# Mutating a minibinder against a Paenibacillaceae SMI1/KNR4 family protein

The starting design was a 64-residue minibinder with three helices, and it could not be placed with confidence on its target, an SMI1/KNR4 family protein from Paenibacillaceae.

Target sequence: MDNSRFYEAIKKITIEYKHETISNKTNEFFIRHELPKELVQFFETHSYDRTIKFRHNSFYRINDIPEENSDFPNEKCIQNNLLIIGYGLNGDYIVLNLNTQTIGYIFHDDLYENEEIDIKDIYINMDCSLGDFFYNSINTEDFPVDGFQAEKYINKD

Starting binder: MSREYIEELIAVNEEYLAKYEAEGIESPPETREERMEFTRLGLPLEPEHIPSKLEKLRRRLAAL

Folding the sequences together gives this model.
Amino acid sequence: MDNSRFYEAIKKITIEYKHETISNKTNEFFIRHELPKELVQFFETHSYDRTIKFRHNSFYRINDIPEENSDFPNEKCIQNNLLIIGYGLNGDYIVLNLNTQTIGYIFHDDLYENEEIDIKDIYINMDCSLGDFFYNSINTEDFPVDGFQAEKYINKD
Amino acid sequence: MSREYIEELIAVNEEYLAKYEAEGIESPPETREERMEFTRLGLPLEPEHIPSKLEKLRRRLAAL
């Protein structure tokens, strides 16, 4: 998760935001999906009254995360241990892999096209921490902003 | 994505871009319901991102 890098990424953006305690509904969602205690504490620490908007991507308001993961077809992601936590350019979802605690993208148009899509076919694992992802999103000029760029980034060809 | 679906998404985005350019400002979707509707239609949540979305879709179409 890299708490210090995430703080560096958000501190100037969130100066005027209000901290918001994670609601009972949100906490119950995190328990139901067996989120590690460290991750829940990370979300508590960085819970604000609104979505954090970066240059090209967004990190959802923490209390909105259950709802963003609950509707078909989005629920298919969490059913595969991929928590939707935001979105990039063009609407591709930014997901946290709950098994590895690494960030990736979901090709959101593909997710919406095909009810029988295998999530692994539309998931691009960037193999970076949550803190590193958002730190690089504002500090690295060519850092991927959608699933297409992420796929090129990890392949380097 | 199928060719038909990519072409549908391109058409929707081209139509919306033309509307945005002709009329100027539209409010971004404010509610979750509005955001979900834009997502289901294949539209970016921020109108200034429509050209980038079209570029992405056209590249995917050409790759088929």

All structures and outcomes here came from comparing computed interfaces, with nothing measured. Each variant added mutations to the current lead, meaning the best binder up to that point.

## Leu9Asn/Met36Ile/His49Met

Leu9Asn/Met36Ile/His49Met ranked lower than the start. It altered each helix, but neither design had a reliable pose, so contacts could not explain the drop.

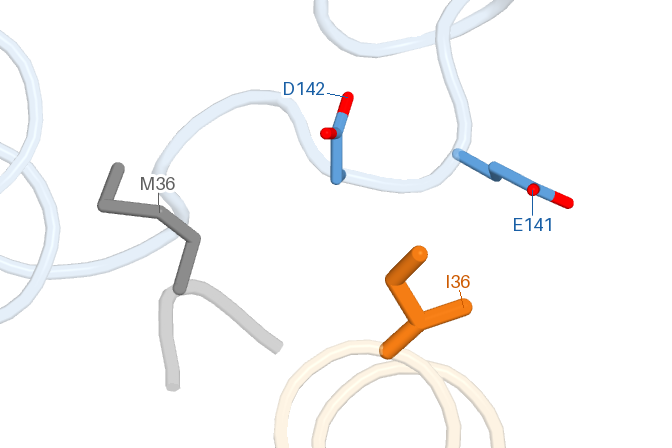
Met36Ile near target Glu141 and Asp142, with the old binder laid onto the new pose (old side chain gray, new orange, target residues blue). The close-ups each come from a single predicted structure, whose polar contacts are dashed; a bond that most other predictions lack is treated as absent in the text.

## Arg40Met/Lys53Gln

Arg40Met/Lys53Gln underperformed the start in silico. Helices 2 and 3 each lost a positive charge, possibly unhelpful against an acidic target, though the placement stayed uncertain.

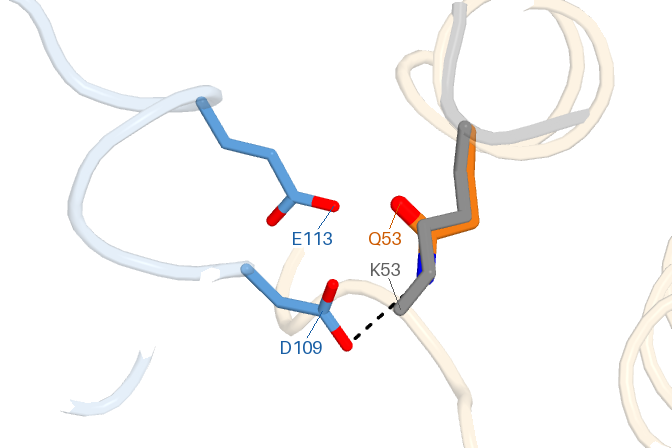
Lys53Gln near target Asp109 and Glu113, with the old binder laid onto the new pose.

## Tyr5Glu/Lys56Arg

Tyr5Glu/Lys56Arg scored below the start. An acid replaced a ring in helix 1 while helix 3 kept its charge, and no dependable interface emerged.

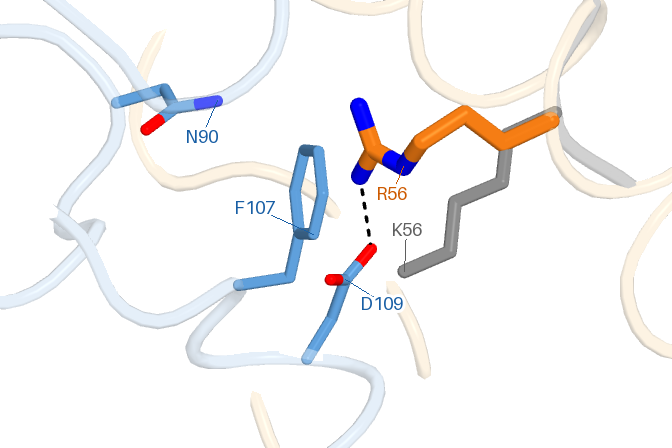
Lys56Arg near target Asn90, Phe107 and Asp109, with the old binder laid onto the new pose.

## Thr39Ala/Arg60Leu

Thr39Ala/Arg60Leu was predicted to be damaging. Polar side chains in helices 2 and 3 became nonpolar, and the docking remained unresolved.

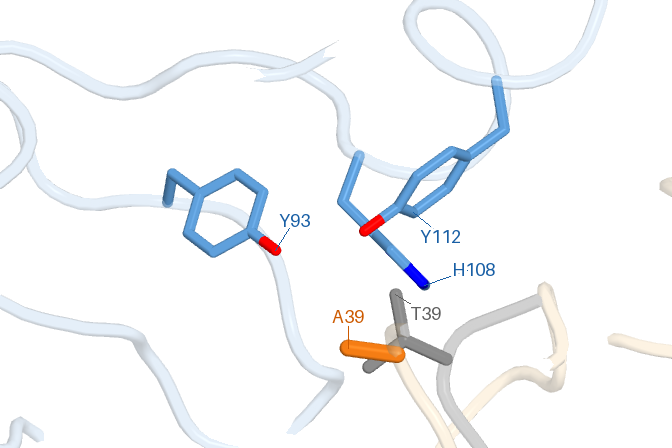
Thr39Ala beside target Tyr93, His108 and Tyr112.

## Thr39Ile/Glu46Val

Thr39Ile/Glu46Val ranked lower than the start. Branched hydrophobic residues in helix 2 and the following loop did not settle the binder on the target.

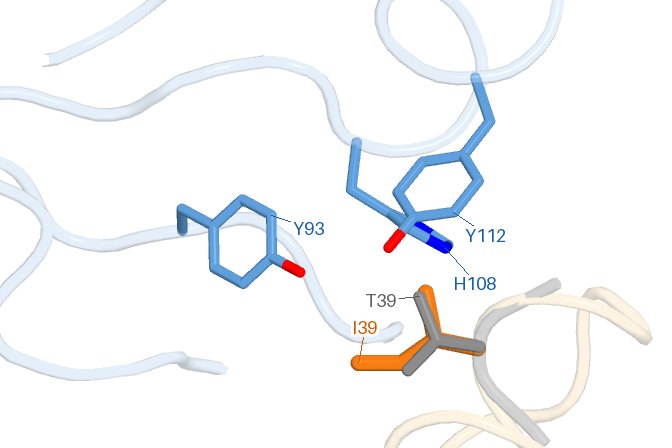
Thr39Ile beside target Tyr93, His108 and Tyr112.

## Tyr5His/Arg32Tyr/Arg60Glu

Tyr5His/Arg32Tyr/Arg60Glu scored below the start. The binder became more negative, which may have suited the target poorly, but no trustworthy contacts supported that reading.

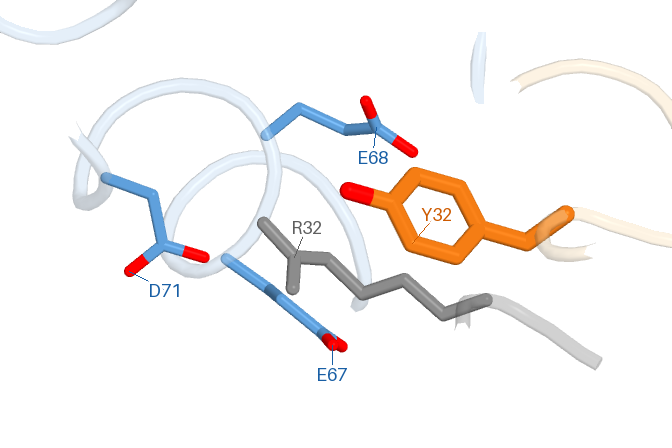
Arg32Tyr near target Glu67, Glu68 and Asp71.

## Lys56His/Arg60Lys

Lys56His/Arg60Lys was predicted to be tolerated, ranking about level with the start. These helix 3 mutations left the pose uncertain, and the start remained the current lead.

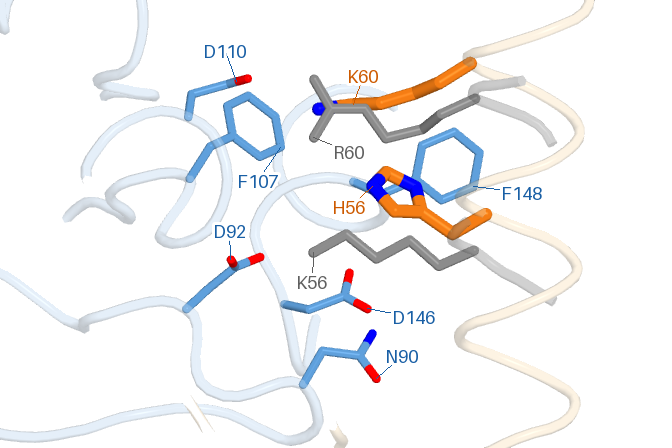
Lys56His/Arg60Lys among target Asn90, Asp92, Phe107, Asp110, Asp146 and Phe148.

## His49Glu/Arg59Met

His49Glu/Arg59Met outperformed the start in silico and became the current lead. The binder now had a defined pose. In helix 3, Glu49 rested against target Leu89 and hydrogen-bonded to the backbone of target Asn90, while Met59 lay on target Phe148.

A carboxylate accepts hydrogen bonds well and methionine fits readily against aromatic rings, so either mutation could have helped seat the helix.

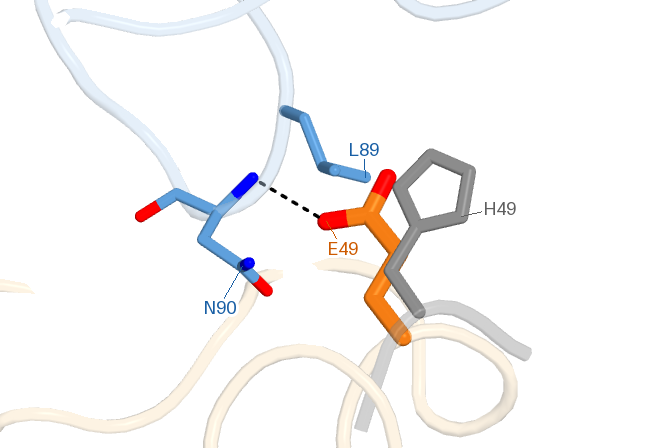
His49Glu beside target Leu89 and Asn90.

## Glu46Asn/Lys56Arg/Met59Arg

Glu46Asn/Lys56Arg/Met59Arg ranked lower than the current lead. Beforehand, binder loop residue Glu46 had formed a salt bridge with target Lys53, binder Lys56 had paired with target Asp92 and Asp146, and Met59 had met target Phe148. The variant had no reliable placement. Losing the loop's charge may have contributed, but it was not tested alone.

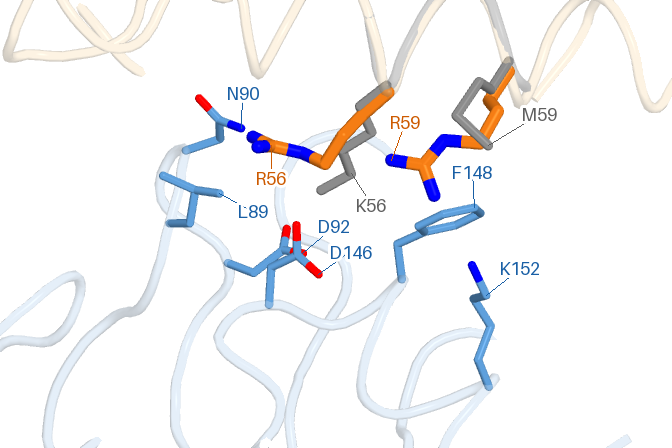
Lys56Arg/Met59Arg near target Asp92, Asp146 and Phe148, with the variant laid onto the earlier pose.

## Met1Arg/Glu49Tyr

Met1Arg/Glu49Tyr scored far below the current lead. The binder's N-terminal Met1 had nestled against target Asp109, Asp110 and Glu113, and Glu49 had held the backbone of target Asn90. Although arginine might seem a match for those acids, the pose became uncertain, and either mutation could have been responsible.

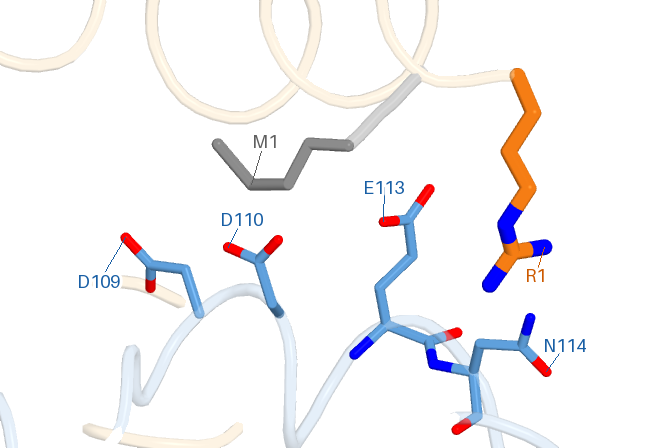
Met1Arg near target Asp109, Asp110 and Glu113, overlaid on the earlier pose.

## Tyr5Arg/Thr39Gln/Arg60His

Tyr5Arg/Thr39Gln/Arg60His was predicted to be damaging. In the current lead, Tyr5 touched target Glu113, Thr39 lay against target His108 and Tyr112, and Arg60 formed a salt bridge with target Asp110. A shorter, mostly neutral histidine would struggle to keep that bridge, although the variant's docking was too doubtful to check.

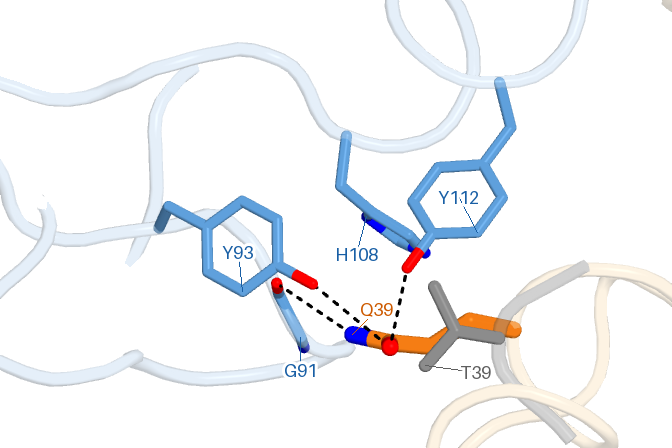
Thr39Gln near target Tyr93, His108 and Tyr112.

## Arg40Lys/Glu49Arg

Arg40Lys/Glu49Arg underperformed in silico. Binder Arg40 had leaned on target Tyr112, and Glu49 had engaged target Leu89 and Asn90. No clear pose survived, perhaps because lysine lacks arginine's flat end group or because position 49 reversed its charge.

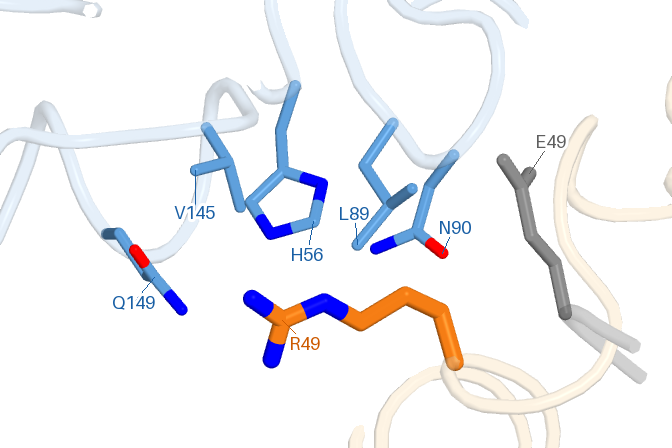
Glu49Arg near target His56, Leu89 and Asn90.

## Met1Tyr/Lys56Gln

Met1Tyr/Lys56Gln ranked far lower than the current lead. A rigid ring replaced the flexible methionine beside the target's acidic helix, and glutamine replaced the lysine bridging target Asp92 and Asp146. Without a credible new pose, the two effects could not be separated.

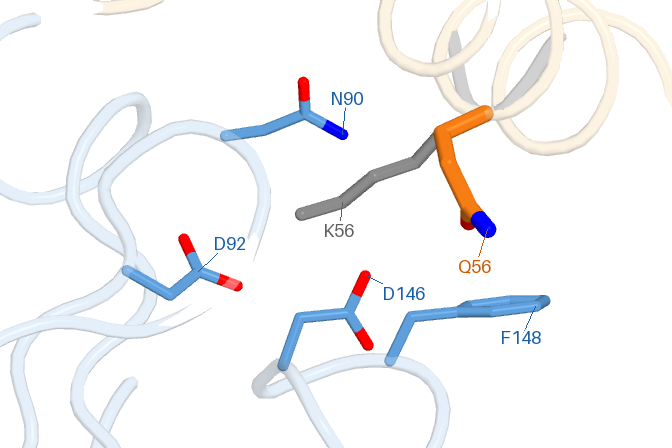
Lys56Gln near target Asn90, Asp92, Asp146 and Phe148, overlaid on the earlier pose.

## Tyr5His/Leu45Phe

Tyr5His/Leu45Phe scored below the current lead. Binder Tyr5 had rested on target Glu113, and loop residue Leu45 on target Tyr87. Shrinking one side chain and enlarging the other may have disturbed the fit, but the new contacts were unresolved.

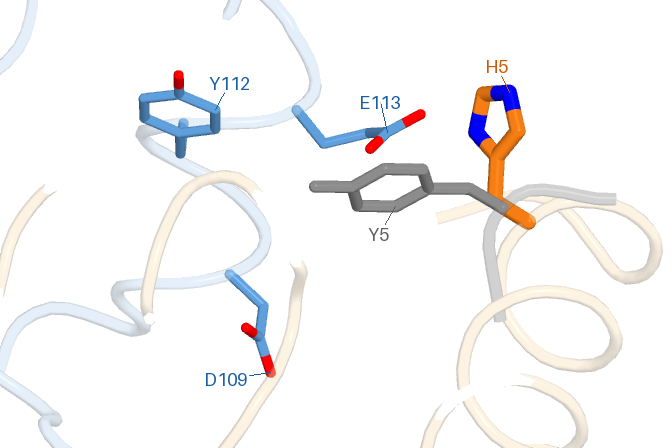
Tyr5His near target Asp109, Tyr112 and Glu113.

## Met1Asn/Leu57Trp/Met59Gln

Met1Asn/Leu57Trp/Met59Gln was predicted to be severely damaging. Polar amides replaced the methionines lying on the target's acidic helix and Phe148, while binder Leu57, which had only grazed target Asp109, grew much bulkier. The variant could not be placed reliably, leaving the cause open.

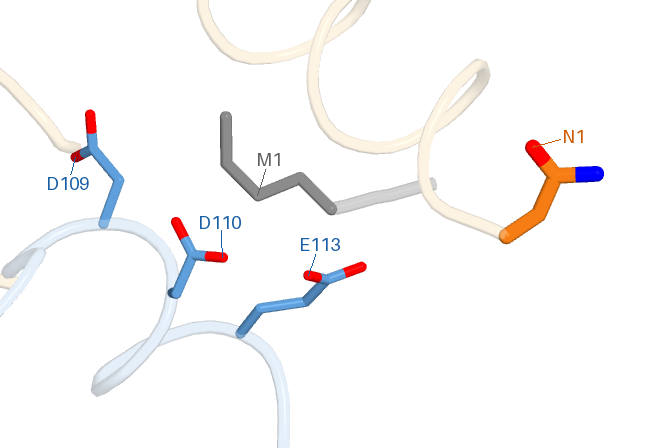
Met1Asn near target Asp109, Asp110 and Glu113, overlaid on the earlier pose.

## Glu8Arg/Lys56Tyr/Met59Arg

Glu8Arg/Lys56Tyr/Met59Arg ranked far higher, and all three mutations passed into the current lead. Binder position 56 gave up its salt bridges, but the tyrosine packed against target Asn90, Asp146 and Phe148 and hydrogen-bonded to target Asp92. Arg59 kept the contact with target Phe148, and position 8 in helix 1 had no persistent partner before or after.

Elsewhere, binder Arg32 and Glu49 gained salt bridges with target Glu67 and Lys53 respectively, and binder Lys53 gained a hydrogen bond to the backbone of target Asn90. Binder Arg32 and Arg35 let go of target Glu68, and Leu45 left target Tyr87.

Tyrosine plausibly suited these target loops because it offered both a broad packing surface and a polar tip. No variant isolated it, however, so the gain belonged to the combination.

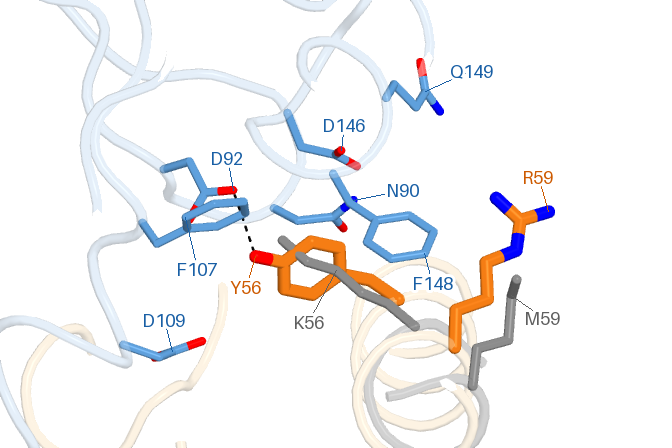
Lys56Tyr/Met59Arg among target Asn90, Asp92, Asp146 and Phe148.

## Met1His/Tyr5Asn/Lys53Ile

Met1His/Tyr5Asn/Lys53Ile greatly underperformed the current lead in silico. Binder Met1 and Tyr5 had lined the target's acidic helix, while binder Lys53 had hydrogen-bonded to target Asn90 and formed a salt bridge with target Asp109. An isoleucine side chain can do neither. The pose became unreliable, possibly because both regions were disturbed together.

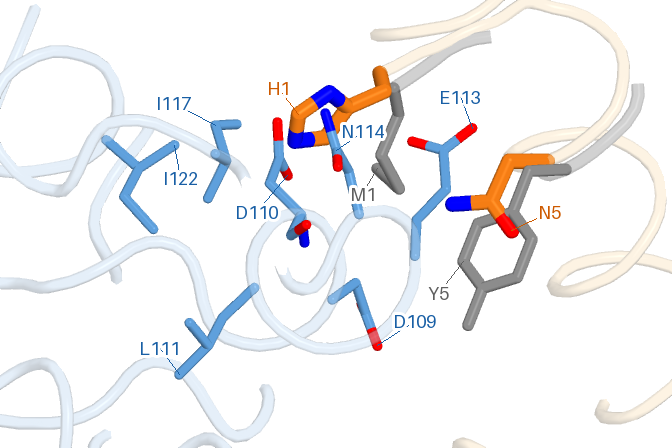
Met1His/Tyr5Asn near target Asp109, Asp110 and Glu113, overlaid on the earlier pose.

## Arg35Tyr/Arg59Gln

Arg35Tyr/Arg59Gln scored above the current lead and replaced it. In helix 2, Arg35 had lacked a steady partner, and Tyr35 only brushed target Glu68. Gln59 lay against target Phe148 as arginine had. Meanwhile, binder Met1 lost its contact with target Glu113, and Arg32 lost its packing on target Glu67 and its hydrogen bond to that residue's backbone. These contacts did not explain the improvement.

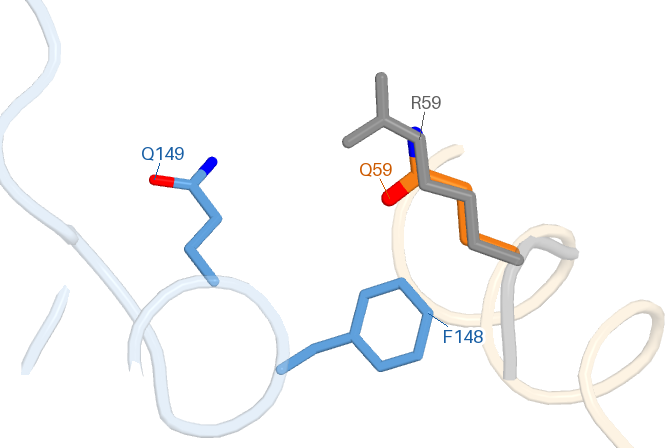
Arg59Gln beside target Phe148 and Gln149.

## Met1Leu/Tyr56His/Ala63Lys

Met1Leu/Tyr56His/Ala63Lys ranked far lower than the current lead. Binder Met1 had touched target Asp109 and Asp110, Tyr56 had reached target Asp92, and Ala63 had sat against target Phe148. Histidine may have been too short, lysine too large or leucine a poor shape, but no dependable pose distinguished these possibilities.

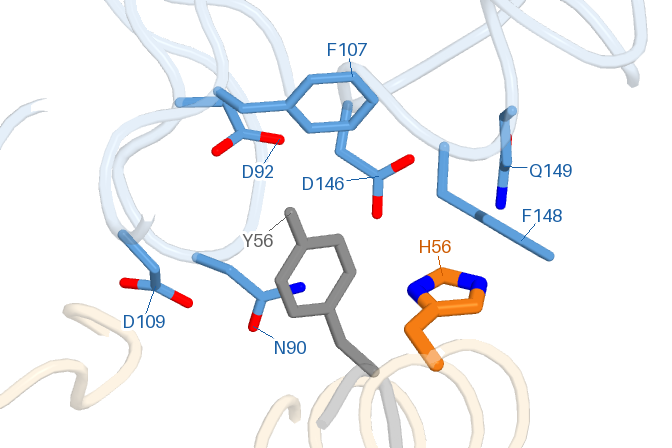
Tyr56His among target Asn90, Asp92, Asp146 and Phe148.

## Glu8Arg/Arg35Tyr/His49Glu/Lys56Tyr/Arg59Gln together

The best design overall carried Glu8Arg/Arg35Tyr/His49Glu/Lys56Tyr/Arg59Gln. It ranked far higher than the start and had a confidently predicted interface.

Final binder: MSREYIERLIAVNEEYLAKYEAEGIESPPETREEYMEFTRLGLPLEPEEIPSKLEYLRQRLAAL

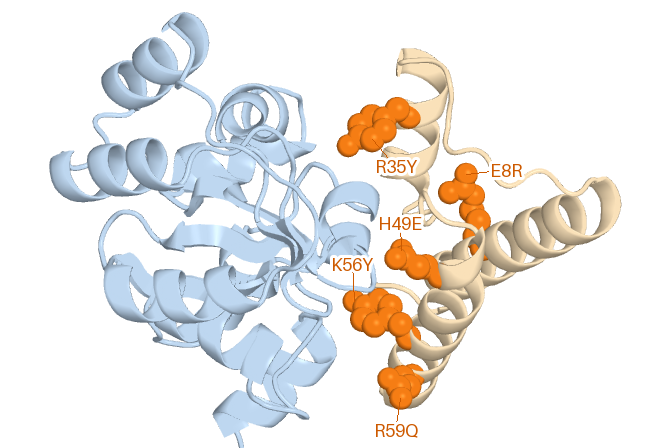
The final complex, with the target pale blue, the binder pale orange and side chains that differ from the start as orange spheres.

The predictions favored a binder that laid helix 3 across the target's loops. That meant an acid at 49 for target Lys53, a small polar Ser52 for target Leu89 and Asn90, and a lysine at 53 linking target Asn90 and Asp109. Position 56 favored a ring with a hydroxyl that reached target Asp92. Binder Gln59, Arg60 and the small Ala63 gathered around target Phe148, with Arg60 also meeting target Phe107 and Asp110. Position 59 looked permissive, since methionine, arginine and glutamine all packed there.

Against the target helix spanning His108 to Glu113, the predictions favored keeping the binder's original residues: Met1, Tyr5, Leu9 and Arg40 for packing, and the small polar Ser2 and Thr39, which also made hydrogen bonds.

The predictions argued most consistently against replacing Met1, since every such variant fell far behind, though always alongside other mutations. With the same caveat, they disfavored arginine or tyrosine at 49, isoleucine at 53, histidine in place of Tyr56 or Arg60, and the tested replacements for Tyr5.